# Side-chain swaps in a nanobody against a bacterial HU protein

The starting design is a 122-residue nanobody (VHH) that the modelling cannot place reliably on its target, an HU family DNA-binding protein from a Gemmatimonadales bacterium. All structures and binding outcomes here are computed, and none has been measured.

Target sequence: MNKQELVAAVARQLGLTKAKASEIAELFFAPTGLIASELRKGGKVAISGFGSFEARKRAAREWRDPRTGKAVNIKASVVPAFRASRALRDQVNKKR

Starting nanobody: DVQLVESGGGSVQAGGSLRLSCAASGRTFDIEAMAWFRQAPGKEREFVVAIQLGIGSTSYADSVKGRFTISVDNAKDTVYLQMNSLKPEDTAVYYCAAREVDPGTDSERTYWGLGTQVTVSS

Computed backbone of the complex, before any changes:
Amino acid sequence: MNKQELVAAVARQLGLTKAKASEIAELFFAPTGLIASELRKGGKVAISGFGSFEARKRAAREWRDPRTGKAVNIKASVVPAFRASRALRDQVNKKR
Amino acid sequence: DVQLVESGGGSVQAGGSLRLSCAASGRTFDIEAMAWFRQAPGKEREFVVAIQLGIGSTSYADSVKGRFTISVDNAKDTVYLQMNSLKPEDTAVYYCAAREVDPGTDSERTYWGLGTQVTVSS
Repeated sequence: MNKQELVAAVARQLGLTKAKASEIAELFFAPTGLIASELRKGGKVAISGFGSFEARKRAAREWRDPRTGKAVNIKASVVPAFRASRALRDQVNKKR
Repeated sequence: DVQLVESGGGSVQAGGSLRLSCAASGRTFDIEAMAWFRQAPGKEREFVVAIQLGIGSTSYADSVKGRFTISVDNAKDTVYLQMNSLKPEDTAVYYCAAREVDPGTDSERTYWGLGTQVTVSS
């Protein structure tokens, strides 16, 4: 399911126009949307029973492949991550 | 899985230019960095350039600094290597590499392309 399919499903299930459903999807998932904006501030978006979006710090480290004999330094960075709740993990593993 | 396909190699006279491309396909969401390596006949594979995608940080080998430029087209998951002022010593097979890091587990994996030949004549 891509974003366009998600928007169509939201529009159908909620009786919205595709334009309004697109606005909702953009509000959450655009690069300037609510989730990205909160992560940029170093906060997290926690959805009880589903999971949390968080910004994780990664230390500086080496990228080395033994076949090359040379290492590249990877600078410290902040990466977005999602941590699923137990409830979501259990739901995904339910018997068919 | 990530697959890397290089293109743009060929033969050129010394002082000329070439532009290499590396198209990434598959599950590319977790690619943290991409790089070019090269291997001349009878020599070990050596680092050329890397880019850290999230922050845009680049690192160049001293032998190519000022002549080569790495760039990224995020819309196409494609990395480019602009090679200017080429010298016979730049003759090699050029390999694209990608570093994947799973954000949930921090597991790391390196993917390699098959390489593209660059030949620089005097």

Numbering runs sequentially along each chain, without an antibody scheme. Residues belong to the binder unless marked as the target's. Each variant is built on the baseline, the best design so far, and compared with it.

## T110W

T110 lies in CDR3 and, with the pose unsettled, has no assignable partners. The verdict on T110W is reduced predicted binding. The pose remains uncertain, so contacts cannot explain the drop. Threonine stays.

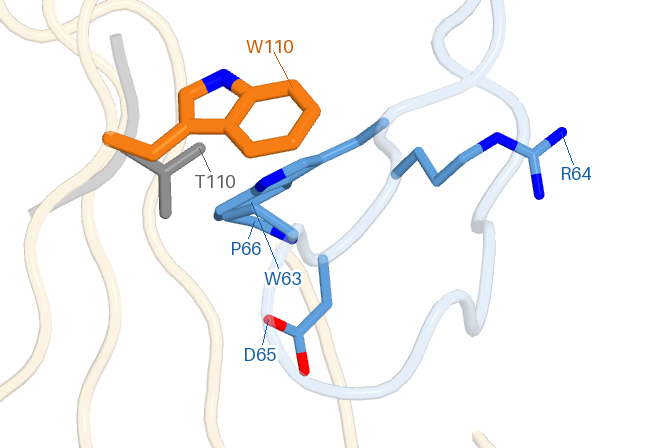
T110W near target W63, R64, D65 and P66, with the old side chain gray, the new one orange and target residues blue. These views use one predicted model apiece and draw its polar contacts as dashes; the text goes by what most predictions agree on, which may be fewer bonds.

## G104L

G104, also in CDR3, likewise has no dependable contacts. Logged G104L. Predicted affinity for the target: greatly improved.

A credible pose emerges, with L104 grazing target R56, A81, F82 and R83. Such light contact hardly explains so large a gain; replacing flexible glycine may also restrict the loop to a useful shape. G104L enters the baseline.

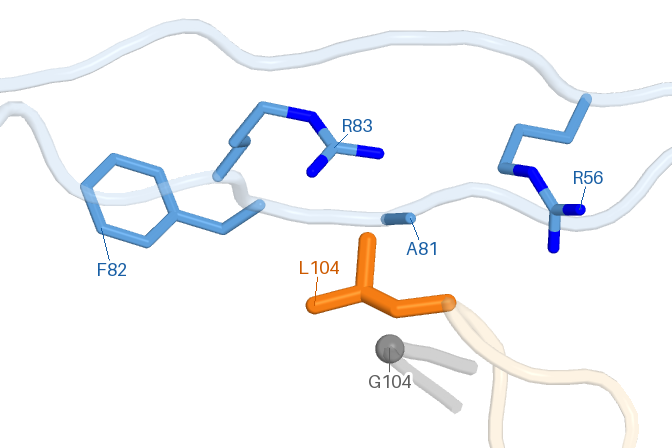
G104L beside target R56, A81, F82 and R83.

## T110Q

In this baseline, T110 hydrogen-bonds to target W63 and rests against it. Modelled binding strength for the T110Q variant seems level with the baseline.

Glutamine keeps that bond and reaches the backbone of target R64, while framework W112 meets target P66. Lost packing against target W63 may offset these additions. The swap is not kept.

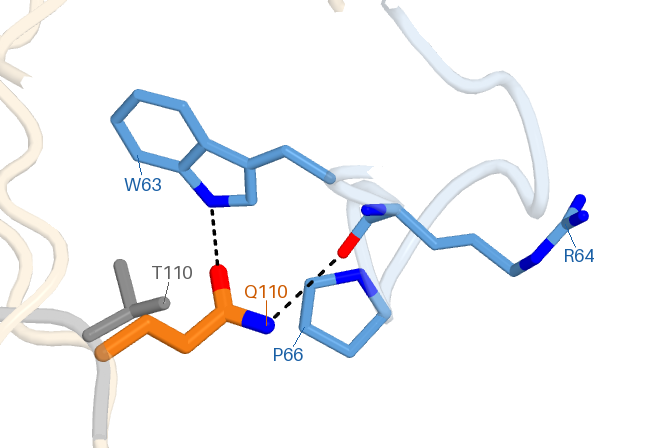
T110Q with target W63, R64 and P66.

## R99L

R99 in CDR3 lies against target W63, close to the positive charge of target R61. Tagged R99L; the binder is now predicted to bind the target more readily.

Leucine touches both W63 and I74 of the target, and binder E32 gains a hydrogen bond to target S77. The likely benefit is relief of charge repulsion together with a good hydrophobic fit. R99L joins the baseline.

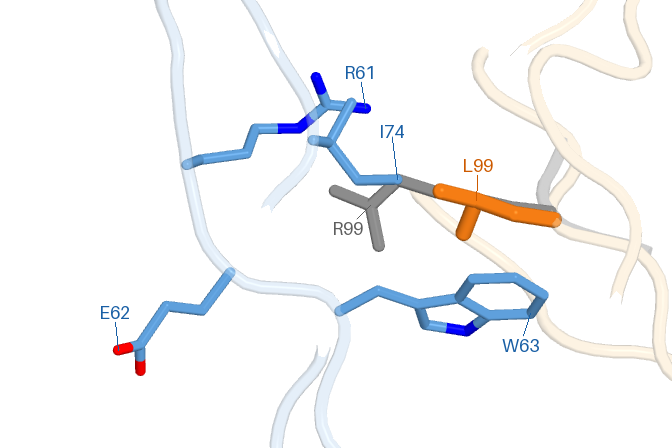
R99L among target R61, E62, W63 and I74.

## T110Y

T110 still holds target W63 through packing and a hydrogen bond. For the T110Y variant, modelled binding to the target probably deteriorates.

Tyrosine keeps the packing but drops the bond. Also lost are the E32 bond to target S77, the framework R45 salt bridge to target D65, and L99's contact with target I74. The bulky ring may shift the surrounding interface. The baseline stands.

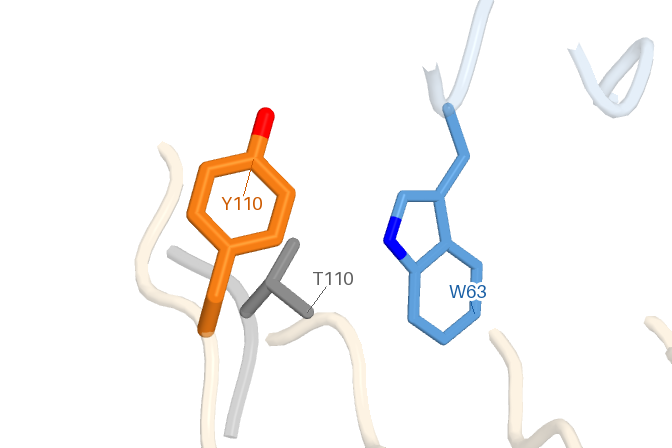
T110Y next to target W63.

## G56S

G56 in the binder's CDR2 has no lasting contact with the target. The G56S variant's predicted affinity is maintained. Serine finds no partner either, which probably explains the indifference. Glycine stays.

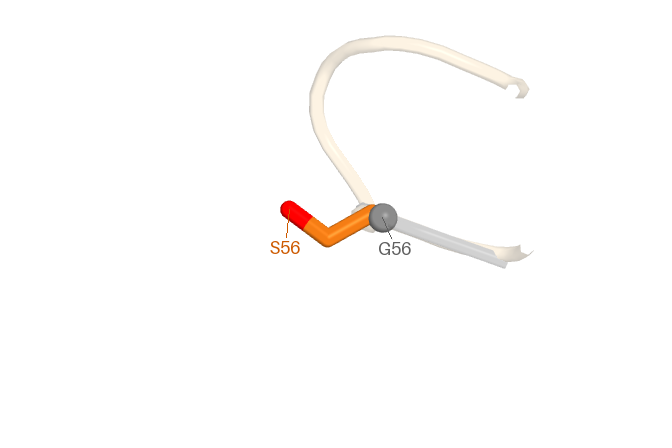
G56S, with no target residue near enough to draw.

## L99Y, P103K and L104P

In CDR3, L99 touches target W63 and I74, P103 makes a backbone hydrogen bond to target R56, and L104 leans on target R83. The verdict on L99Y, P103K and L104P together is sharply reduced predicted binding.

Y99 adds contact with target R61 and K103 keeps the backbone bond, but P104 only brushes target R56. E32 loses its salt bridge to target R61, and D102 its backbone bond to target R58. Extra bulk, added positive charge and an altered loop could all contribute, and this variant cannot separate them. None is kept.

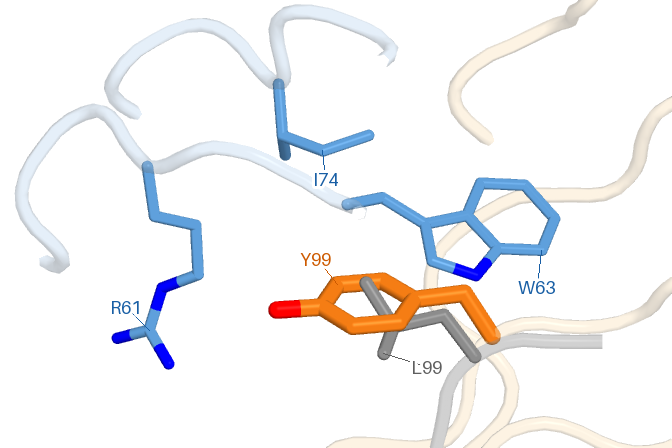
L99Y with target R61, W63 and I74.

## E32R

E32 in CDR1 forms salt bridges with target R58 and R61 and a hydrogen bond with target S77. Logged E32R. Computed affinity for the target: worsened.

Arginine lies along target R58 and I74 and bonds to the backbone of target A59 and K75. However, L99 leaves target I74 and D102 loses its bond to target R58. The new contacts apparently cannot repay reversing a charge beside the target's arginines. Glutamate stays.

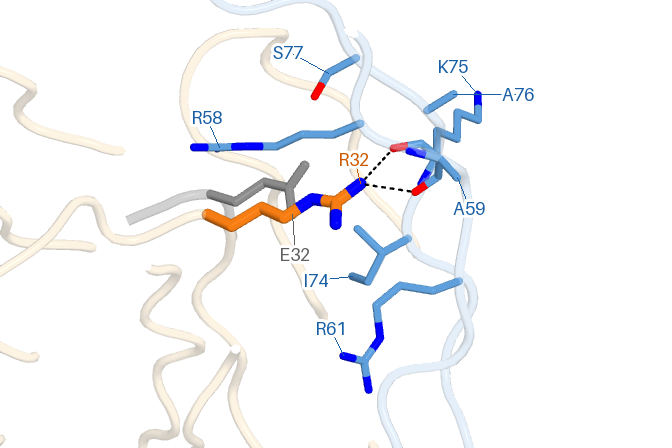
E32R amid target R58, A59, R61, I74, K75 and S77.

## L99Q, L104F and D106G

L99 contacts target W63 and I74, L104 contacts target R83, and D106, also in CDR3, pairs with the charges of target R56 and R58. With L99Q, L104F and D106G combined, predicted binding strength seems lower than for the baseline.

Q99 hydrogen-bonds to target R61 but leaves target I74. F104 spreads over target R56, A81, F82 and R83, while G106 forfeits the salt bridges. R45 also parts from target D65, among other losses. Missing charge pairs may outweigh the broader packing, though no swap is isolated. The baseline is unchanged.

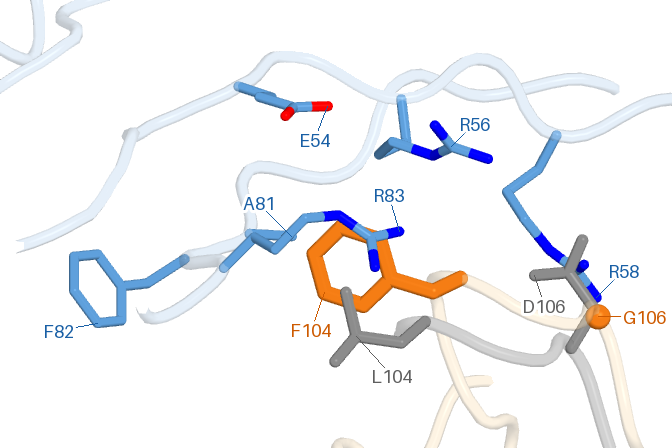
L104F and D106G near target R56, R58, A81, F82 and R83.

## V101I

V101 in CDR3 sits against target R58. Tagged V101I; the binder is expected to bind the target much as before.

Isoleucine also reaches target R61, which gains a salt bridge and a backbone hydrogen bond from D106 but loses its bridge with E32. This looks like an even exchange, and the swap is not adopted.

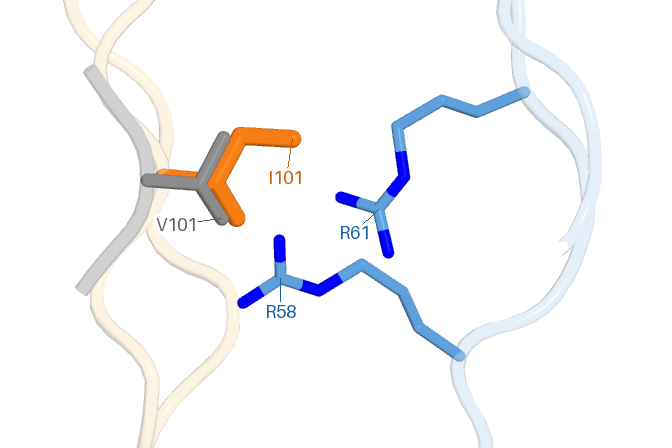
V101I beside target R58 and R61.

## Q52L

Q52 in CDR2 rests on target I74 and K75 and hydrogen-bonds to the latter's backbone. For the Q52L variant, computed binding probably deteriorates, and by a wide margin.

Leucine preserves the packing, but its side chain cannot hydrogen-bond. S57 stops packing against target K75, and L99 against target I74, suggesting that the glutamine amide helps align this stretch. Glutamine stays.

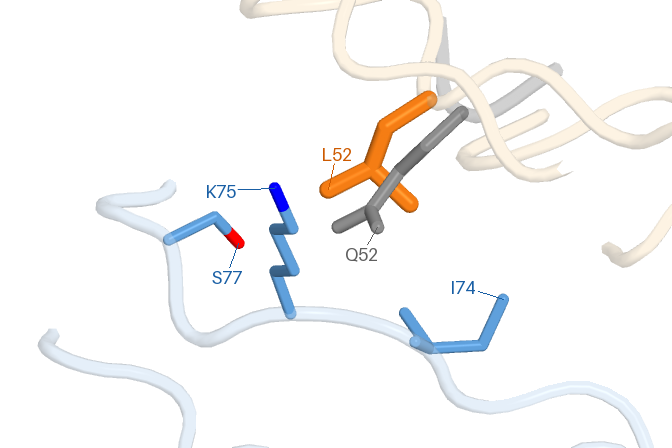
Q52L with target I74, K75 and S77.

## Q52E, V101A and T110S

Q52 engages target I74 and K75, V101 touches target R58, and T110 holds target W63. With Q52E, V101A and T110S together, the variant's predicted affinity decreases steeply.

E52 retains glutamine's contacts, but A101 only skims target R58 and R61, and S110 bonds to target W63 without packing. E32 loses its bond to target S77. Thinner packing or the cost of partly burying a new charge may be responsible; the individual shares are unknown. All three swaps are dropped.

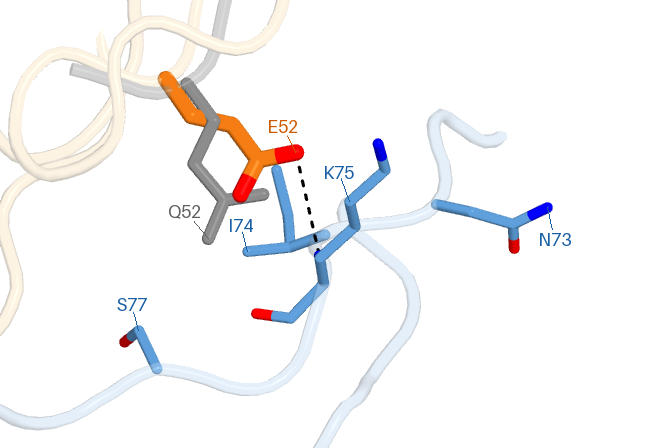
Q52E near target N73, I74, K75 and S77.

## L99W

L99 nestles against target W63 and I74. The verdict on L99W is reduced binding in the model.

Tryptophan keeps both partners and adds target R61, but E32 loses its links to target R61 and S77. Tyrosine here also coincides with loss of that salt bridge, so large rings may crowd the polar network. Leucine stays.

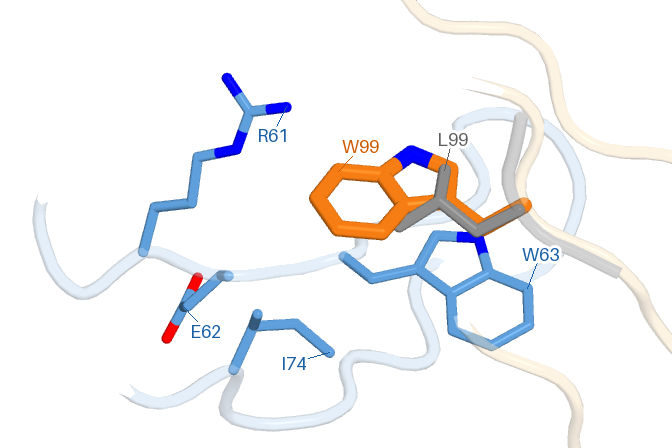
L99W among target R61, E62, W63 and I74.

## P103F

P103 meets target R56 through a backbone hydrogen bond. Logged P103F. Predicted affinity for the target: worsened.

The bond survives, but the ring gains no steady packing and D102 loses its backbone bond to target R58. Proline probably serves by shaping the loop, and it remains.

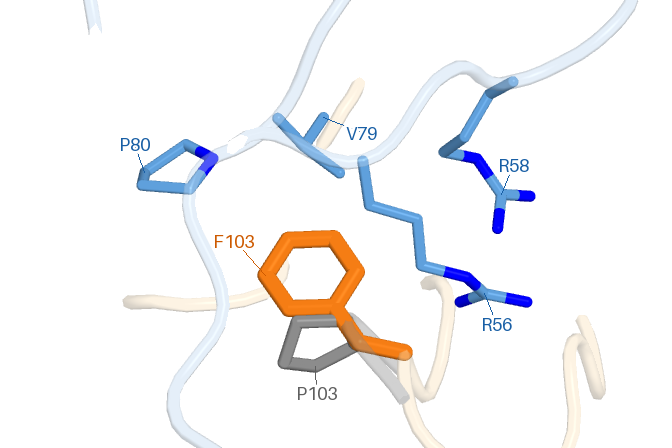
P103F with target R56, R58, V79 and P80.

## L104P

L104 rests against target R83. Computed binding strength for the L104P variant seems lower than for the baseline.

Proline gives up that contact and scarcely reaches target R56, and the D102 bond to target R58 disappears again. Consecutive prolines may distort the loop. The drop is smaller than with L99Y and P103K included, suggesting that one or both add harm there. L104 is retained.

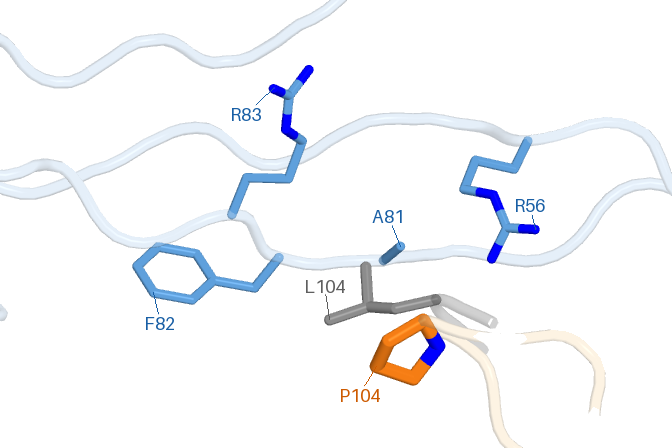
L104P beside target R56, A81, F82 and R83.

## R109K

R109 in CDR3 has no persistent target partner. Tagged R109K; the binder is predicted to bind the target as before. Lysine keeps the charge and also stays out of steady contact, which plausibly accounts for the tie. The baseline stands.

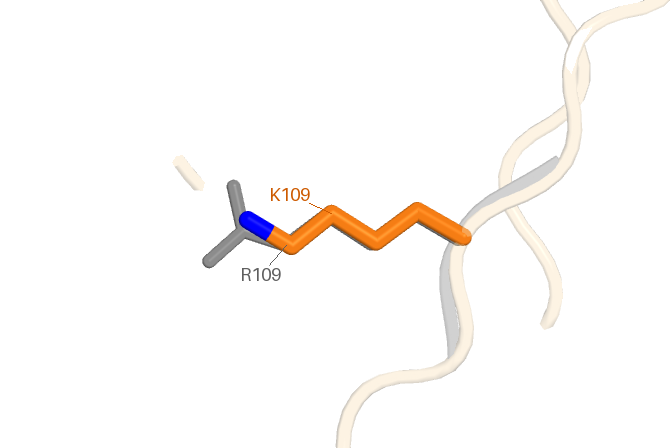
R109K, with no target residue close enough to show.

## F29S, V101I and T110Q

F29 in CDR1 makes no stable target contact, V101 touches target R58, and T110 engages target W63. For the variant combining F29S, V101I and T110Q, modelled binding probably improves.

S29 also lacks a partner, while I101 spans target R58 and R61. Q110 both packs against and bonds to target W63, and bonds to the backbone of target R64. W112 meets target P66, and D106 replaces E32 in bridging to target R61.

Alone, V101I is neutral, as is T110Q on an earlier baseline, and F29S is untested. The swaps may cooperate, or F29S may act indirectly. All three are carried forward.

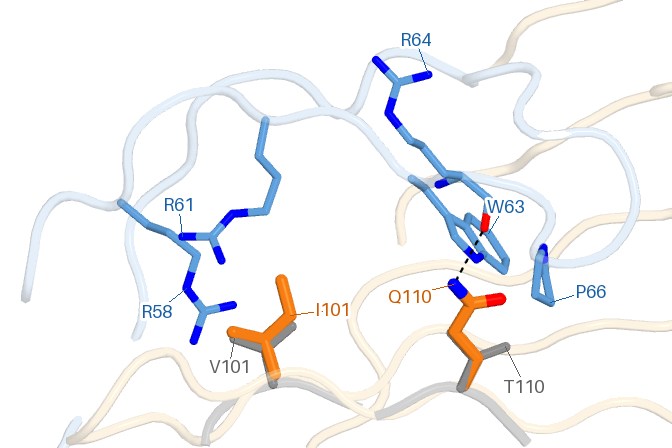
T110Q and V101I with target R58, R61, W63, R64 and P66.

## The design with F29S, R99L, V101I, G104L and T110Q

This is the best design overall. Its predicted binding far exceeds that of the start, although its interface is modelled with only moderate confidence.

Final nanobody: DVQLVESGGGSVQAGGSLRLSCAASGRTSDIEAMAWFRQAPGKEREFVVAIQLGIGSTSYADSVKGRFTISVDNAKDTVYLQMNSLKPEDTAVYYCAALEIDPLTDSERQYWGLGTQVTVSS

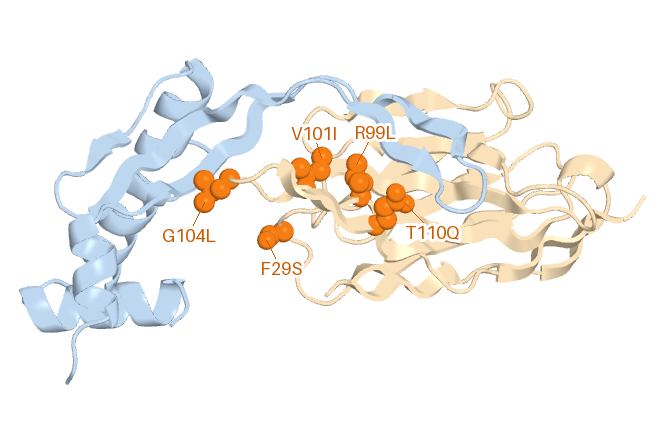
The whole final complex, with the target pale blue, the binder pale orange and side chains that differ from the start as orange spheres.

## What this target wants from a binder

The predictions favor acidic side chains facing the target's arginine-rich strands. E32 pairs with target R58, D106 with target R56, R58 and R61, and E108 with target R61. Framework R45 supplies the opposite pairing with target D65, despite lying near target R67.

Around target W63 and I74, they favor moderate size and a close fit. Leucine suits position 99, with A33, A35 and A97 also lining the target's tryptophan. Position 110 does best with threonine or glutamine, which can both pack and hydrogen-bond, and position 52 with glutamine bonded to the backbone of target K75. Along CDR3, the preferred residues are valine or isoleucine at 101, proline at 103 and leucine at 104, against target R83.

The predictions disfavor positive charge at 32 or 99, aromatic rings at 99, 103 or 110, leucine at 52, and glycine or proline at 104. Extra contacts tend not to help when they cost existing salt bridges and hydrogen bonds.